# Designing a nanobody against a bacterial DUF4440 domain-containing protein

Target, a bacterial DUF4440 domain-containing protein: MSLTDAEMATLESLEESLWKSETRFDLAHQEKVFAPDFFEFGRSGRKYTRDQLVKAERQPIKAKLPLQDFKIHPLDSKNVLITYISEVLYEELERANRCSVWSLTPDGWQLRFHQGTPIP

Starting nanobody, numbered sequentially: QVQLQESGGGLVQAGGSLRLSCAASGTISLILFMGWYRQAPGKERELVAGILNVGLTLYADSVKSRFTISRDNAKNTVYLQMNSLKPEDTAVYYCAALLLSKGFTFYWGQGTQVTVSS

In silico complex, binder last:
């Protein structure tokens, strides 16, 4: 189960688009990238639905790019698990372990799940 | 370090049901993903069903609505309920797990044969 270099670069760019205000909060990008059943577990373990995440107010995202320790774990040719460490400046610098699931559809790769767990 | 033990395979007539189990044992860190893969003779191994520790499930189109994956996190065990079995479901079924350990390692079971007769 392997992906081409081009597919891996596409997935890395898609994951990084979640950390850029101009793409994360762009409606056309959200409609393309977020799967219909997308959901996220936030820092407290609370579940957020696709609708809640699309309706979130635009905010600056001060994330370090490129994403650290970025790895793609193919589950099959159409489903991948992505892991990395995020580093985002809120009031203080926060590092977190991140996990995303992307599925390939006829419309391209779509995000099915995201979770971040802050690193103390 | 980690061993995966499959059980529940066998011979069944078309239209029948089987339930596969896979238990993980050994030095177990956090298991991010457990899944069932199958390989028929002359074909590549394919993901049949998978489940993340958070409950997100993935299914191959060919088994959607007929197969159900579930997980007992306390037992580090994943189950595959296979209903409405067809001869094309005949394969060796392998359990796999992706662990959050140094290096993110996939572990594989030895496989269990499922044979569906017409």
């Amino acid at each position: 189960m392997s992906l081409t270099d081009a597919e891996m670069a596409t997935l890395e760019s898609l994951e990084e688009s979640l950390w850029k205000s101009e793409t994360r909060f762009d409606l056309a990008h959200q409609e393309k990238v977020f799967a219909p059943d997308f959901f996220e577990f936030g820092r407290s373990g609370r579940k957020y639905t696709r609708d809640q995440l699309v309706k979130a107010e635009r905010q600056p995202i001060k994330a370090k790019l490129p994403l650290q320790d970025f790895k793609i774990h193919p589950l099959d040719s159409k489903n991948v698990l992505i892991t990395y460490i995020s580093e985002v400046l809120y009031e203080e610098l926060e590092r977190a372990n991140r996990c995303s699931v992307w599925s390939l559809t006829p419309d391209g790769w779509q995000l099915r799940f995201h979770q971040g767990t802050p690193i103390p | 370090q980690v061993q995966l033990q499959e059980s529940g395979g066998g011979l069944v007539q078309a239209g029948g049901s089987l339930r596969l189990s896979c238990a993980a044992s050994g030095t177990i860190s956090l298991i991010l993903f457990m899944g069932w893969y199958r390989q028929a003779p002359g074909k590549e191994r394919e993901l049949v069903a998978g489940i993340l520790n958070v409950g997100l499930t993935l299914y191959a189109d060919s088994v959607k609505s007929r197969f159900t994956i579930s997980r007992d996190n306390a037992k580090n065990t994943v189950y595959l309920q296979m209903n409405s079995l067809k001869p094309e479901d005949t394969a060796v079924y392998y359990c796999a797990a992706l662990l959050l350990s140094k290096g993110f390692t996939f572990y594989w079971g030895q496989g269990t044969q499922v044979t569906v007769s017409s």

Every structure and outcome here is a computed prediction, with no experimental confirmation.

## Trial 1: Thr57Glu

Given Thr57Glu in the binder, we would expect essentially unaltered binding. This CDR2 position only grazes target Arg112 with either side chain, so the added negative charge apparently finds no useful partner. The starting design remains our incumbent, the one to beat.

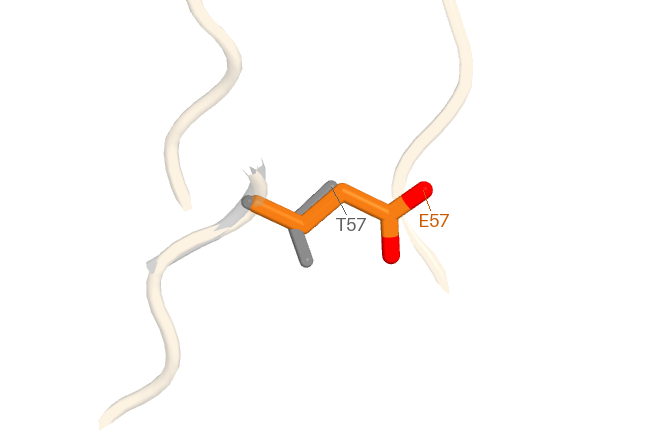
Thr57Glu, with no target residue near enough to draw; close-ups show old side chains gray, new ones orange and target residues blue. The close-ups each come from a single predicted structure, whose polar contacts are dashed; the text goes by what most predictions agree on, which may be fewer bonds.

## Trial 2: Leu98Asn + Gly103Ile

Next we model Leu98Asn + Gly103Ile, which appears to impair binding. In CDR3, Leu98 rests against target His73, and polar asparagine gives up that contact. Ile103 reaches His73 where glycine had no steady partner, but the pair still trails the incumbent.

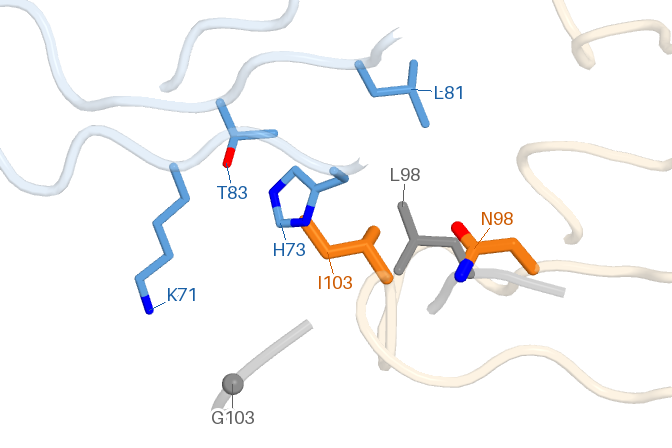
Leu98Asn + Gly103Ile near target Lys71, His73, Leu81 and Thr83.

## Trial 3: Val54Ile + Leu98Glu

For Val54Ile + Leu98Glu, the predicted verdict is strongly destabilizing for binding. The incumbent's Val54, in CDR2, lies against target Phe41 and Phe113, and its Leu98 against target His73. The variant has no reliable placement, so we cannot say whether extra bulk or new charge is responsible.

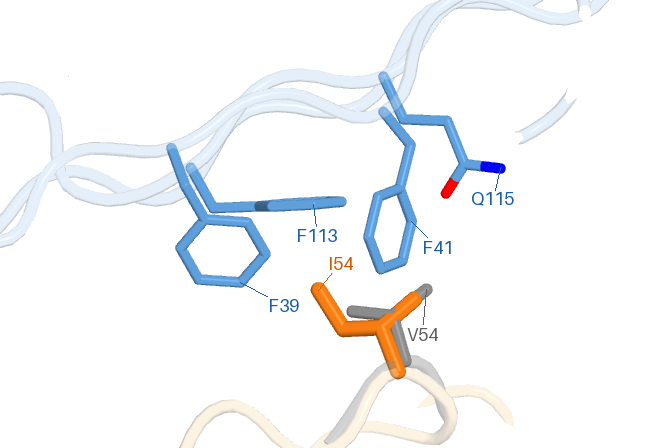
Val54Ile near target Phe39, Phe41, Phe113 and Gln115.

## Trial 4: Leu58Thr + Leu98Asn

Honestly, Leu58Thr + Leu98Asn looks like a big step backward in predicted binding. Binder Leu58, in CDR2, ordinarily meets target Asn79, but here no convincing complex emerges. Asn98 cost less alongside Ile103, so either Thr58 adds damage or Ile103 was cushioning it.

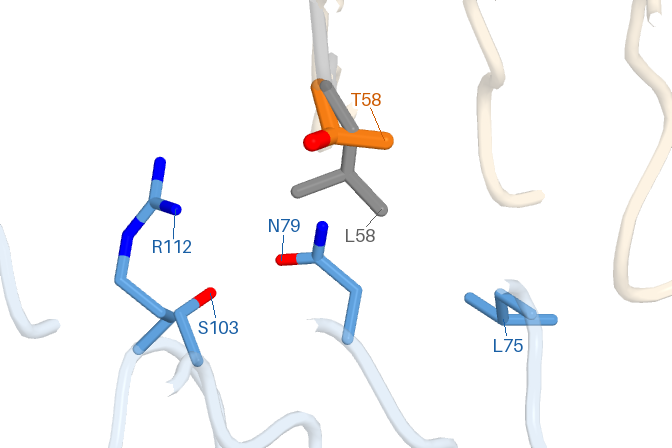
Leu58Thr, overlaid on the earlier design's pose, near target Leu75, Asn79 and Arg112.

## Trial 5: Leu58Asn + Leu98Ala

With Leu58Asn + Leu98Ala, we would expect greatly diminished binding. Again the binder loses the leucines facing target Asn79 and His73, and again its placement is uncertain. Their nonpolar bulk plausibly matters, though we cannot separate the two replacements. The incumbent stays.

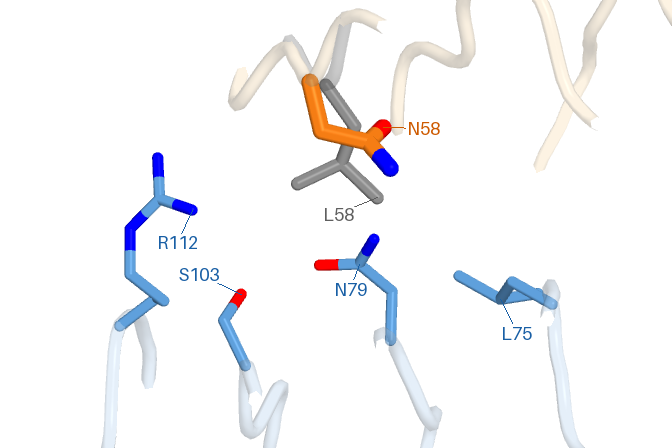
Leu58Asn, overlaid on the earlier design's pose, near target Leu75, Asn79 and Arg112.

## Trial 6: Val54Glu

Modeled alone, Val54Glu appears to leave binding about the same. Glutamate keeps valine's contact with target Phe41, gives up target Phe113 and hydrogen-bonds to target Gln115. The polar gain may offset the lost hydrophobic contact, and the incumbent holds.

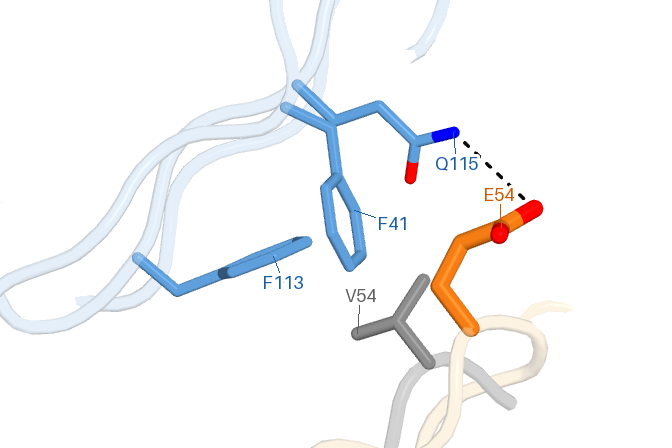
Val54Glu near target Phe41, Phe113 and Gln115.

## Trial 7: Phe104Gln

The change is Phe104Gln, and the predicted verdict is neutral. The CDR3 phenylalanine covers target Lys71, His73 and Thr83. Glutamine lets go of Lys71, stays against His73 and hydrogen-bonds to both His73 and Thr83. That looks like an even trade, so we keep the incumbent.

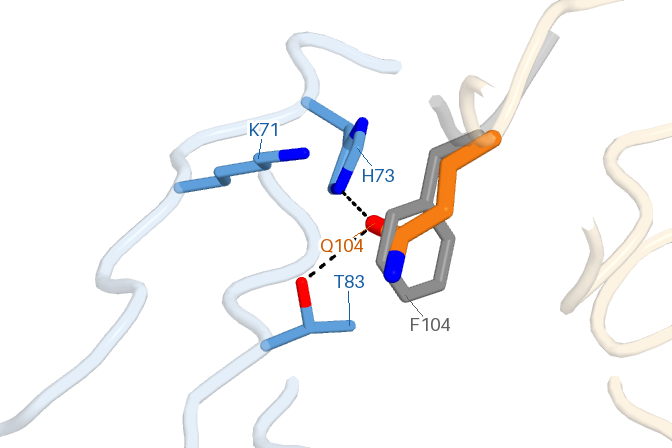
Phe104Gln near target Lys71, His73 and Thr83.

## Trial 8: Leu52Met + Leu100Ala

Leu52Met + Leu100Ala looks like an improvement in predicted binding, and becomes the incumbent. In CDR2, flexible methionine touches target Val101 just as leucine did, while CDR3 position 100 has no steady partner either way. Binder Leu98 even loosens from target His73, and binder Phe104 from target Lys71. The contacts do not explain this gain.

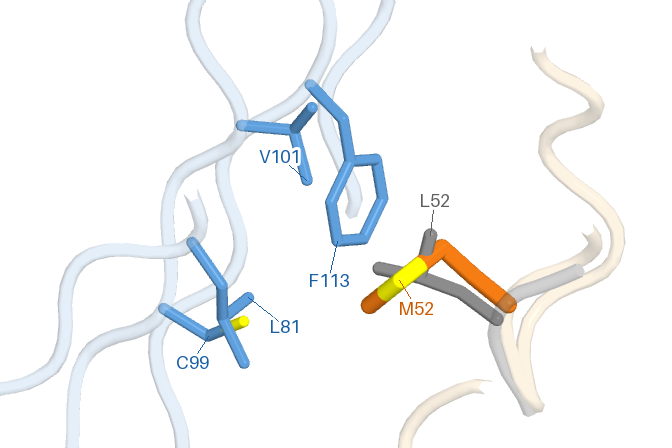
Leu52Met near target Leu81, Cys99, Val101 and Phe113.

## Trial 9: Leu56Ile + Thr57Ser

Given Leu56Ile + Thr57Ser, we would expect weaker binding than the new incumbent's. Leu56, in CDR2, spans target Phe39, Val101 and Arg112. Isoleucine keeps Phe39 and picks up target Phe113, but loses Val101 and Arg112. Binder Ser57, like threonine, only brushes Arg112. Isoleucine's branching near the backbone may fit poorly, though it is not tested alone.

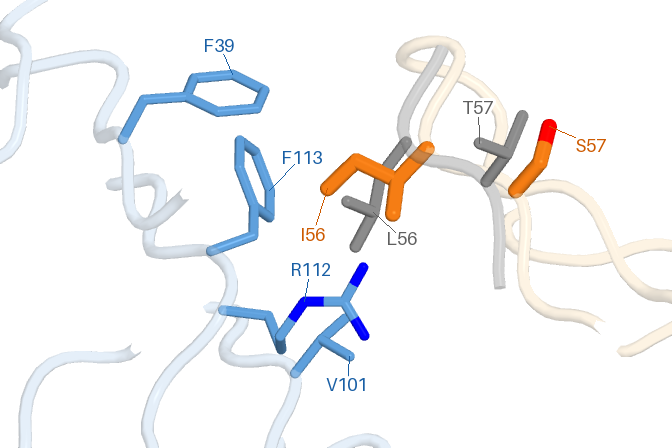
Leu56Ile + Thr57Ser near target Phe39, Val101, Arg112 and Phe113.

## Trial 10: Leu58Glu + Phe106Tyr

Now we model Leu58Glu + Phe106Tyr, which appears to impair binding severely. The incumbent's Leu58 meets target Asn79, and its CDR3 Phe106 meets target Leu75. Both replacements add polarity, and no trustworthy pose remains. A negative charge near target Asp76 could be unfavorable, but that is conjecture.

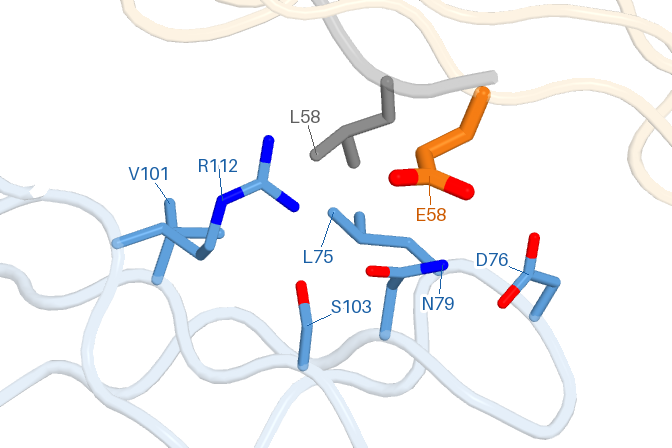
Leu58Glu near target Leu75, Asp76, Asn79 and Arg112.

## Trial 11: Phe33Tyr + Phe104Gln

On Phe33Tyr + Phe104Gln, the predicted verdict is destabilizing. In CDR1, tyrosine keeps phenylalanine's contact with target Leu75. Binder Gln104 hydrogen-bonds to target Thr83 but loses target His73. Glutamine was neutral in the starting design, so the cost may come from the tyrosine hydroxyl or the changed background.

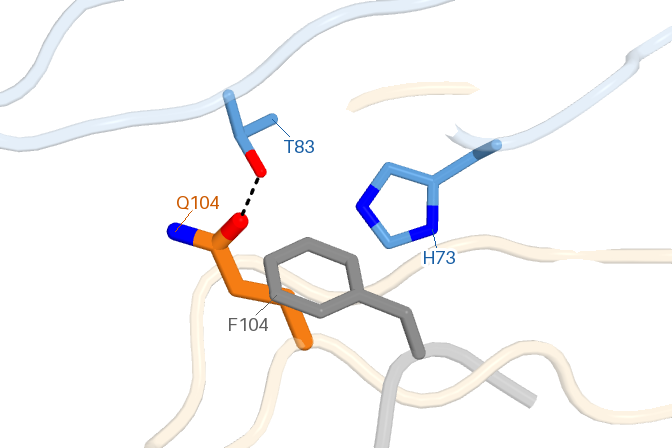
Phe104Gln near target His73 and Thr83.

## Trial 12: Met34Thr + Val54Thr

Frankly, Met34Thr + Val54Thr looks like a step backward in predicted binding. CDR1 position 34 has no steady target contact before or after, and binder Thr54 retains valine's partners, target Phe41 and Phe113. Polarity alone is a poor explanation, since glutamate was tolerated there. The contacts leave the loss unexplained.

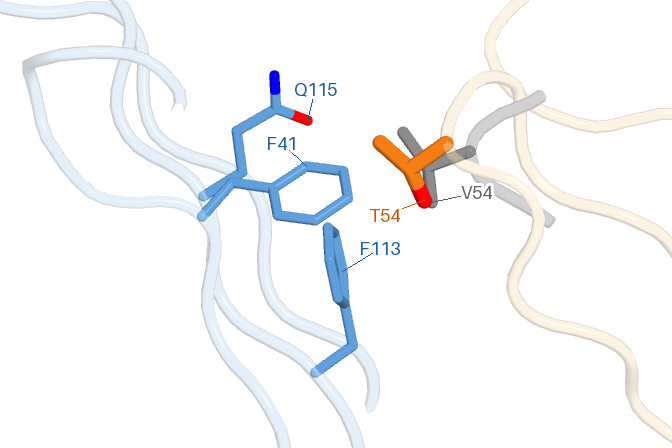
Val54Thr near target Phe41, Phe113 and Gln115.

## Trial 13: Phe33Leu + Leu98Ser

With Phe33Leu + Leu98Ser, we would expect diminished binding. Binder Leu33 only skims target Leu75, where the ring sat firmly. Binder Ser98 loses leucine's light touches on target His73, Leu75 and Leu81. Both side chains shrink, probably leaving this largely hydrophobic patch less well covered.

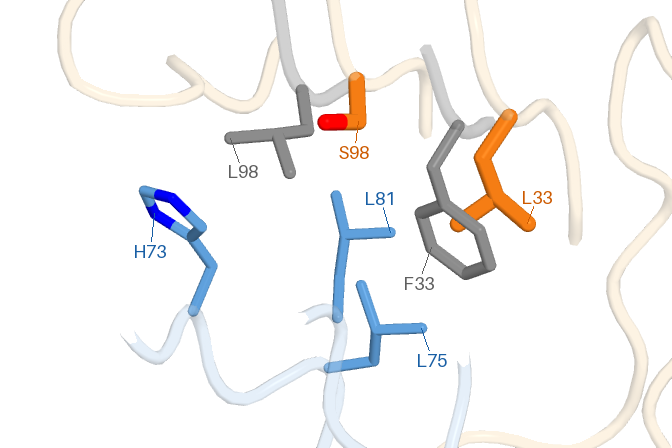
Phe33Leu + Leu98Ser near target His73, Leu75 and Leu81.

## Trial 14: Val54Thr + Thr105Pro

Modeling Val54Thr + Thr105Pro suggests impaired binding. Binder Thr54 again keeps target Phe41 and Phe113, while CDR3 position 105 has no steady contact either way. Proline may constrain the loop. Two losses with Thr54 cast suspicion on it, but neither isolates it, and the incumbent stands.

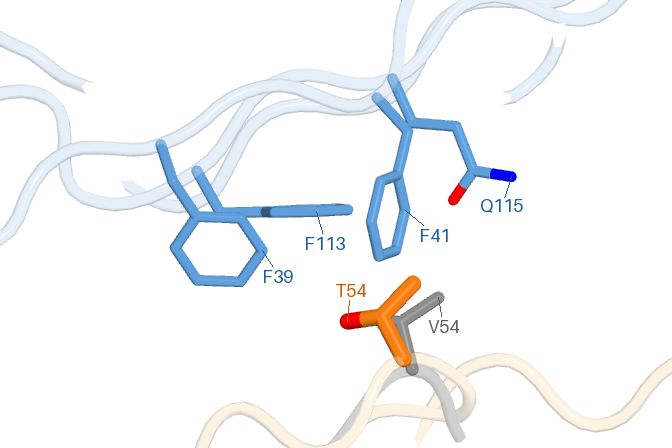
Val54Thr near target Phe39, Phe41, Phe113 and Gln115.

## Trial 15: Phe106Ile

For Phe106Ile, the predicted verdict is neutral. The binder gives up its ring's contact with target Leu75, and isoleucine merely brushes target Pro74. That ring therefore seems dispensable, though removing it earns no advantage over the incumbent.

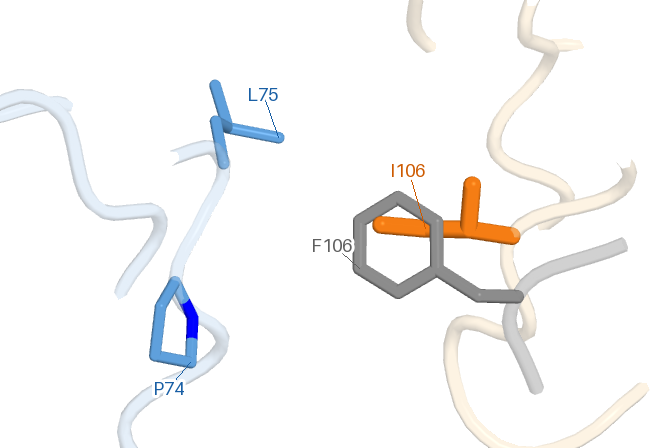
Phe106Ile near target Pro74 and Leu75.

## Trial 16: Phe33Trp + Leu98Phe

Honestly, Phe33Trp + Leu98Phe looks like a wash in predicted binding. Binder Trp33 stays on target Leu75, and binder Phe98 settles against target His73 and Leu81, which leucine only grazed. There appears to be room for larger hydrophobic groups but no net reward, so the incumbent stays.

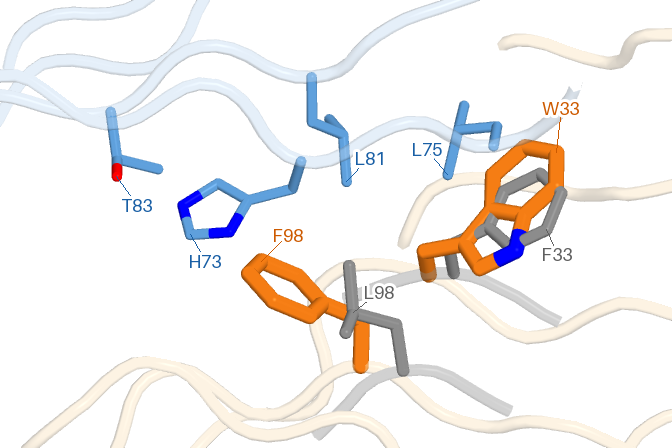
Phe33Trp + Leu98Phe near target His73, Leu75, Leu81 and Thr83.

## Trial 17: Leu58Ile + Phe104Tyr

Given Leu58Ile + Phe104Tyr, we would expect improved binding, and both join the incumbent. Binder Ile58 keeps target Asn79, and binder Tyr104 keeps target His73 and Thr83. Binder Val54 also gains target Phe39. These conservative replacements may refine the fit, but neither can claim the credit alone.

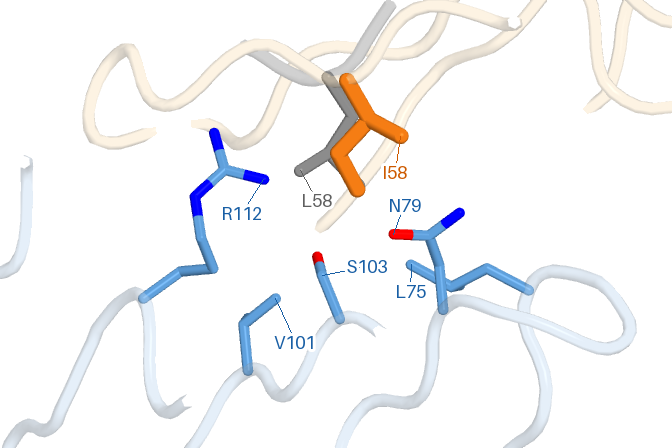
Leu58Ile near target Leu75, Asn79, Val101 and Arg112.

## Trial 18: Leu56Phe

Here we model Leu56Phe, which appears to enhance binding, and we carry it forward. Phenylalanine retains leucine's contacts with target Phe39, Val101 and Arg112 and adds target Phe113. Nearby, binder Met52 shifts from target Val101 to Leu81, and binder Thr57 loses a backbone hydrogen bond to Arg112. The broad ring probably covers this aromatic patch well enough to outweigh that loss.

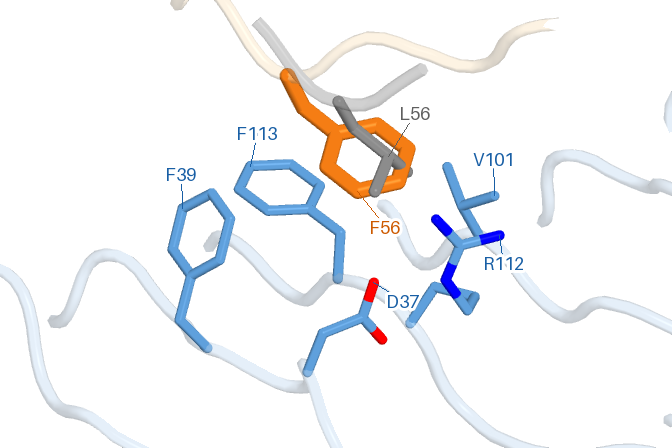
Leu56Phe near target Phe39, Val101, Arg112 and Phe113.

## Trial 19: Asn53Ile + Leu98Pro

For Asn53Ile + Leu98Pro, the predicted verdict is strongly destabilizing, so the incumbent stays. In CDR2, isoleucine loses asparagine's faint contact with target Gln115. Binder Pro98 abandons target His73 and only grazes target Leu81. Binder Leu32 and Tyr104 also lose target Leu81 and Lys71, respectively, perhaps because proline reshapes CDR3.

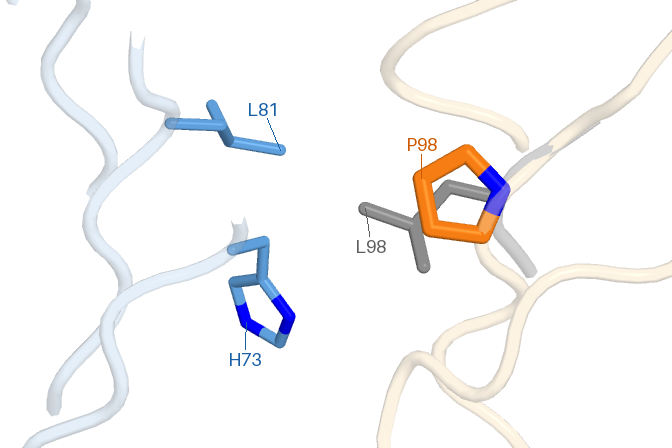
Leu98Pro near target His73 and Leu81.

## What this target wants

The best design carries Leu52Met + Leu56Phe + Leu58Ile + Leu100Ala + Phe104Tyr. It is predicted to bind far better than the start, with a confidently modeled interface.

Its sequence: QVQLQESGGGLVQAGGSLRLSCAASGTISLILFMGWYRQAPGKERELVAGIMNVGFTIYADSVKSRFTISRDNAKNTVYLQMNSLKPEDTAVYYCAALLASKGYTFYWGQGTQVTVSS

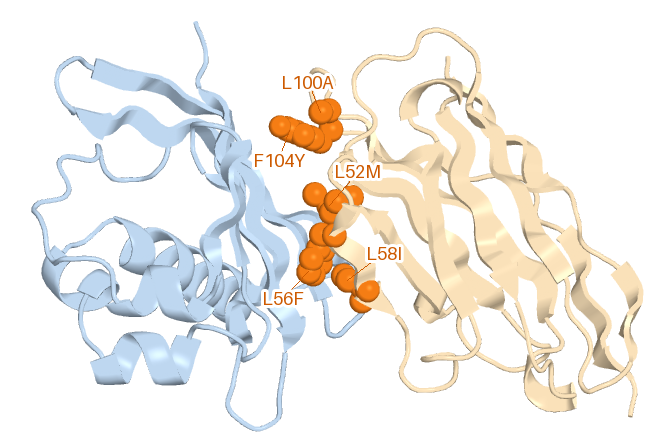
The final complex, with the target pale blue, the binder pale orange and replaced side chains as orange spheres.

The predictions favor broad, mostly hydrophobic coverage of the target's strands. The clearest single preference is phenylalanine at binder position 56, over target Phe39, Val101, Arg112 and Phe113. Beside it, binder Val54 meets target Phe41, Phe113 and Gln115, and glutamate is a tolerated alternative. Binder position 58 seems to want leucine or isoleucine against target Asn79.

Further along, the models favor a sizable hydrophobic residue at binder position 98, facing target His73, and a ring at 33, facing target Leu75. Binder Tyr104 covers target Lys71, His73 and Thr83, while binder Leu32 and Met52 meet target Leu81. The untested framework residues Tyr37 and Leu47 complete the interface, Tyr37 hydrogen-bonding to the backbone of target Leu75 and Leu47 resting on target Asp76.

The predictions argue against polar or charged residues at binder position 58, small, polar or proline residues at 98, and threonine at 54. Each of those warnings comes from paired replacements, so the blame remains uncertain.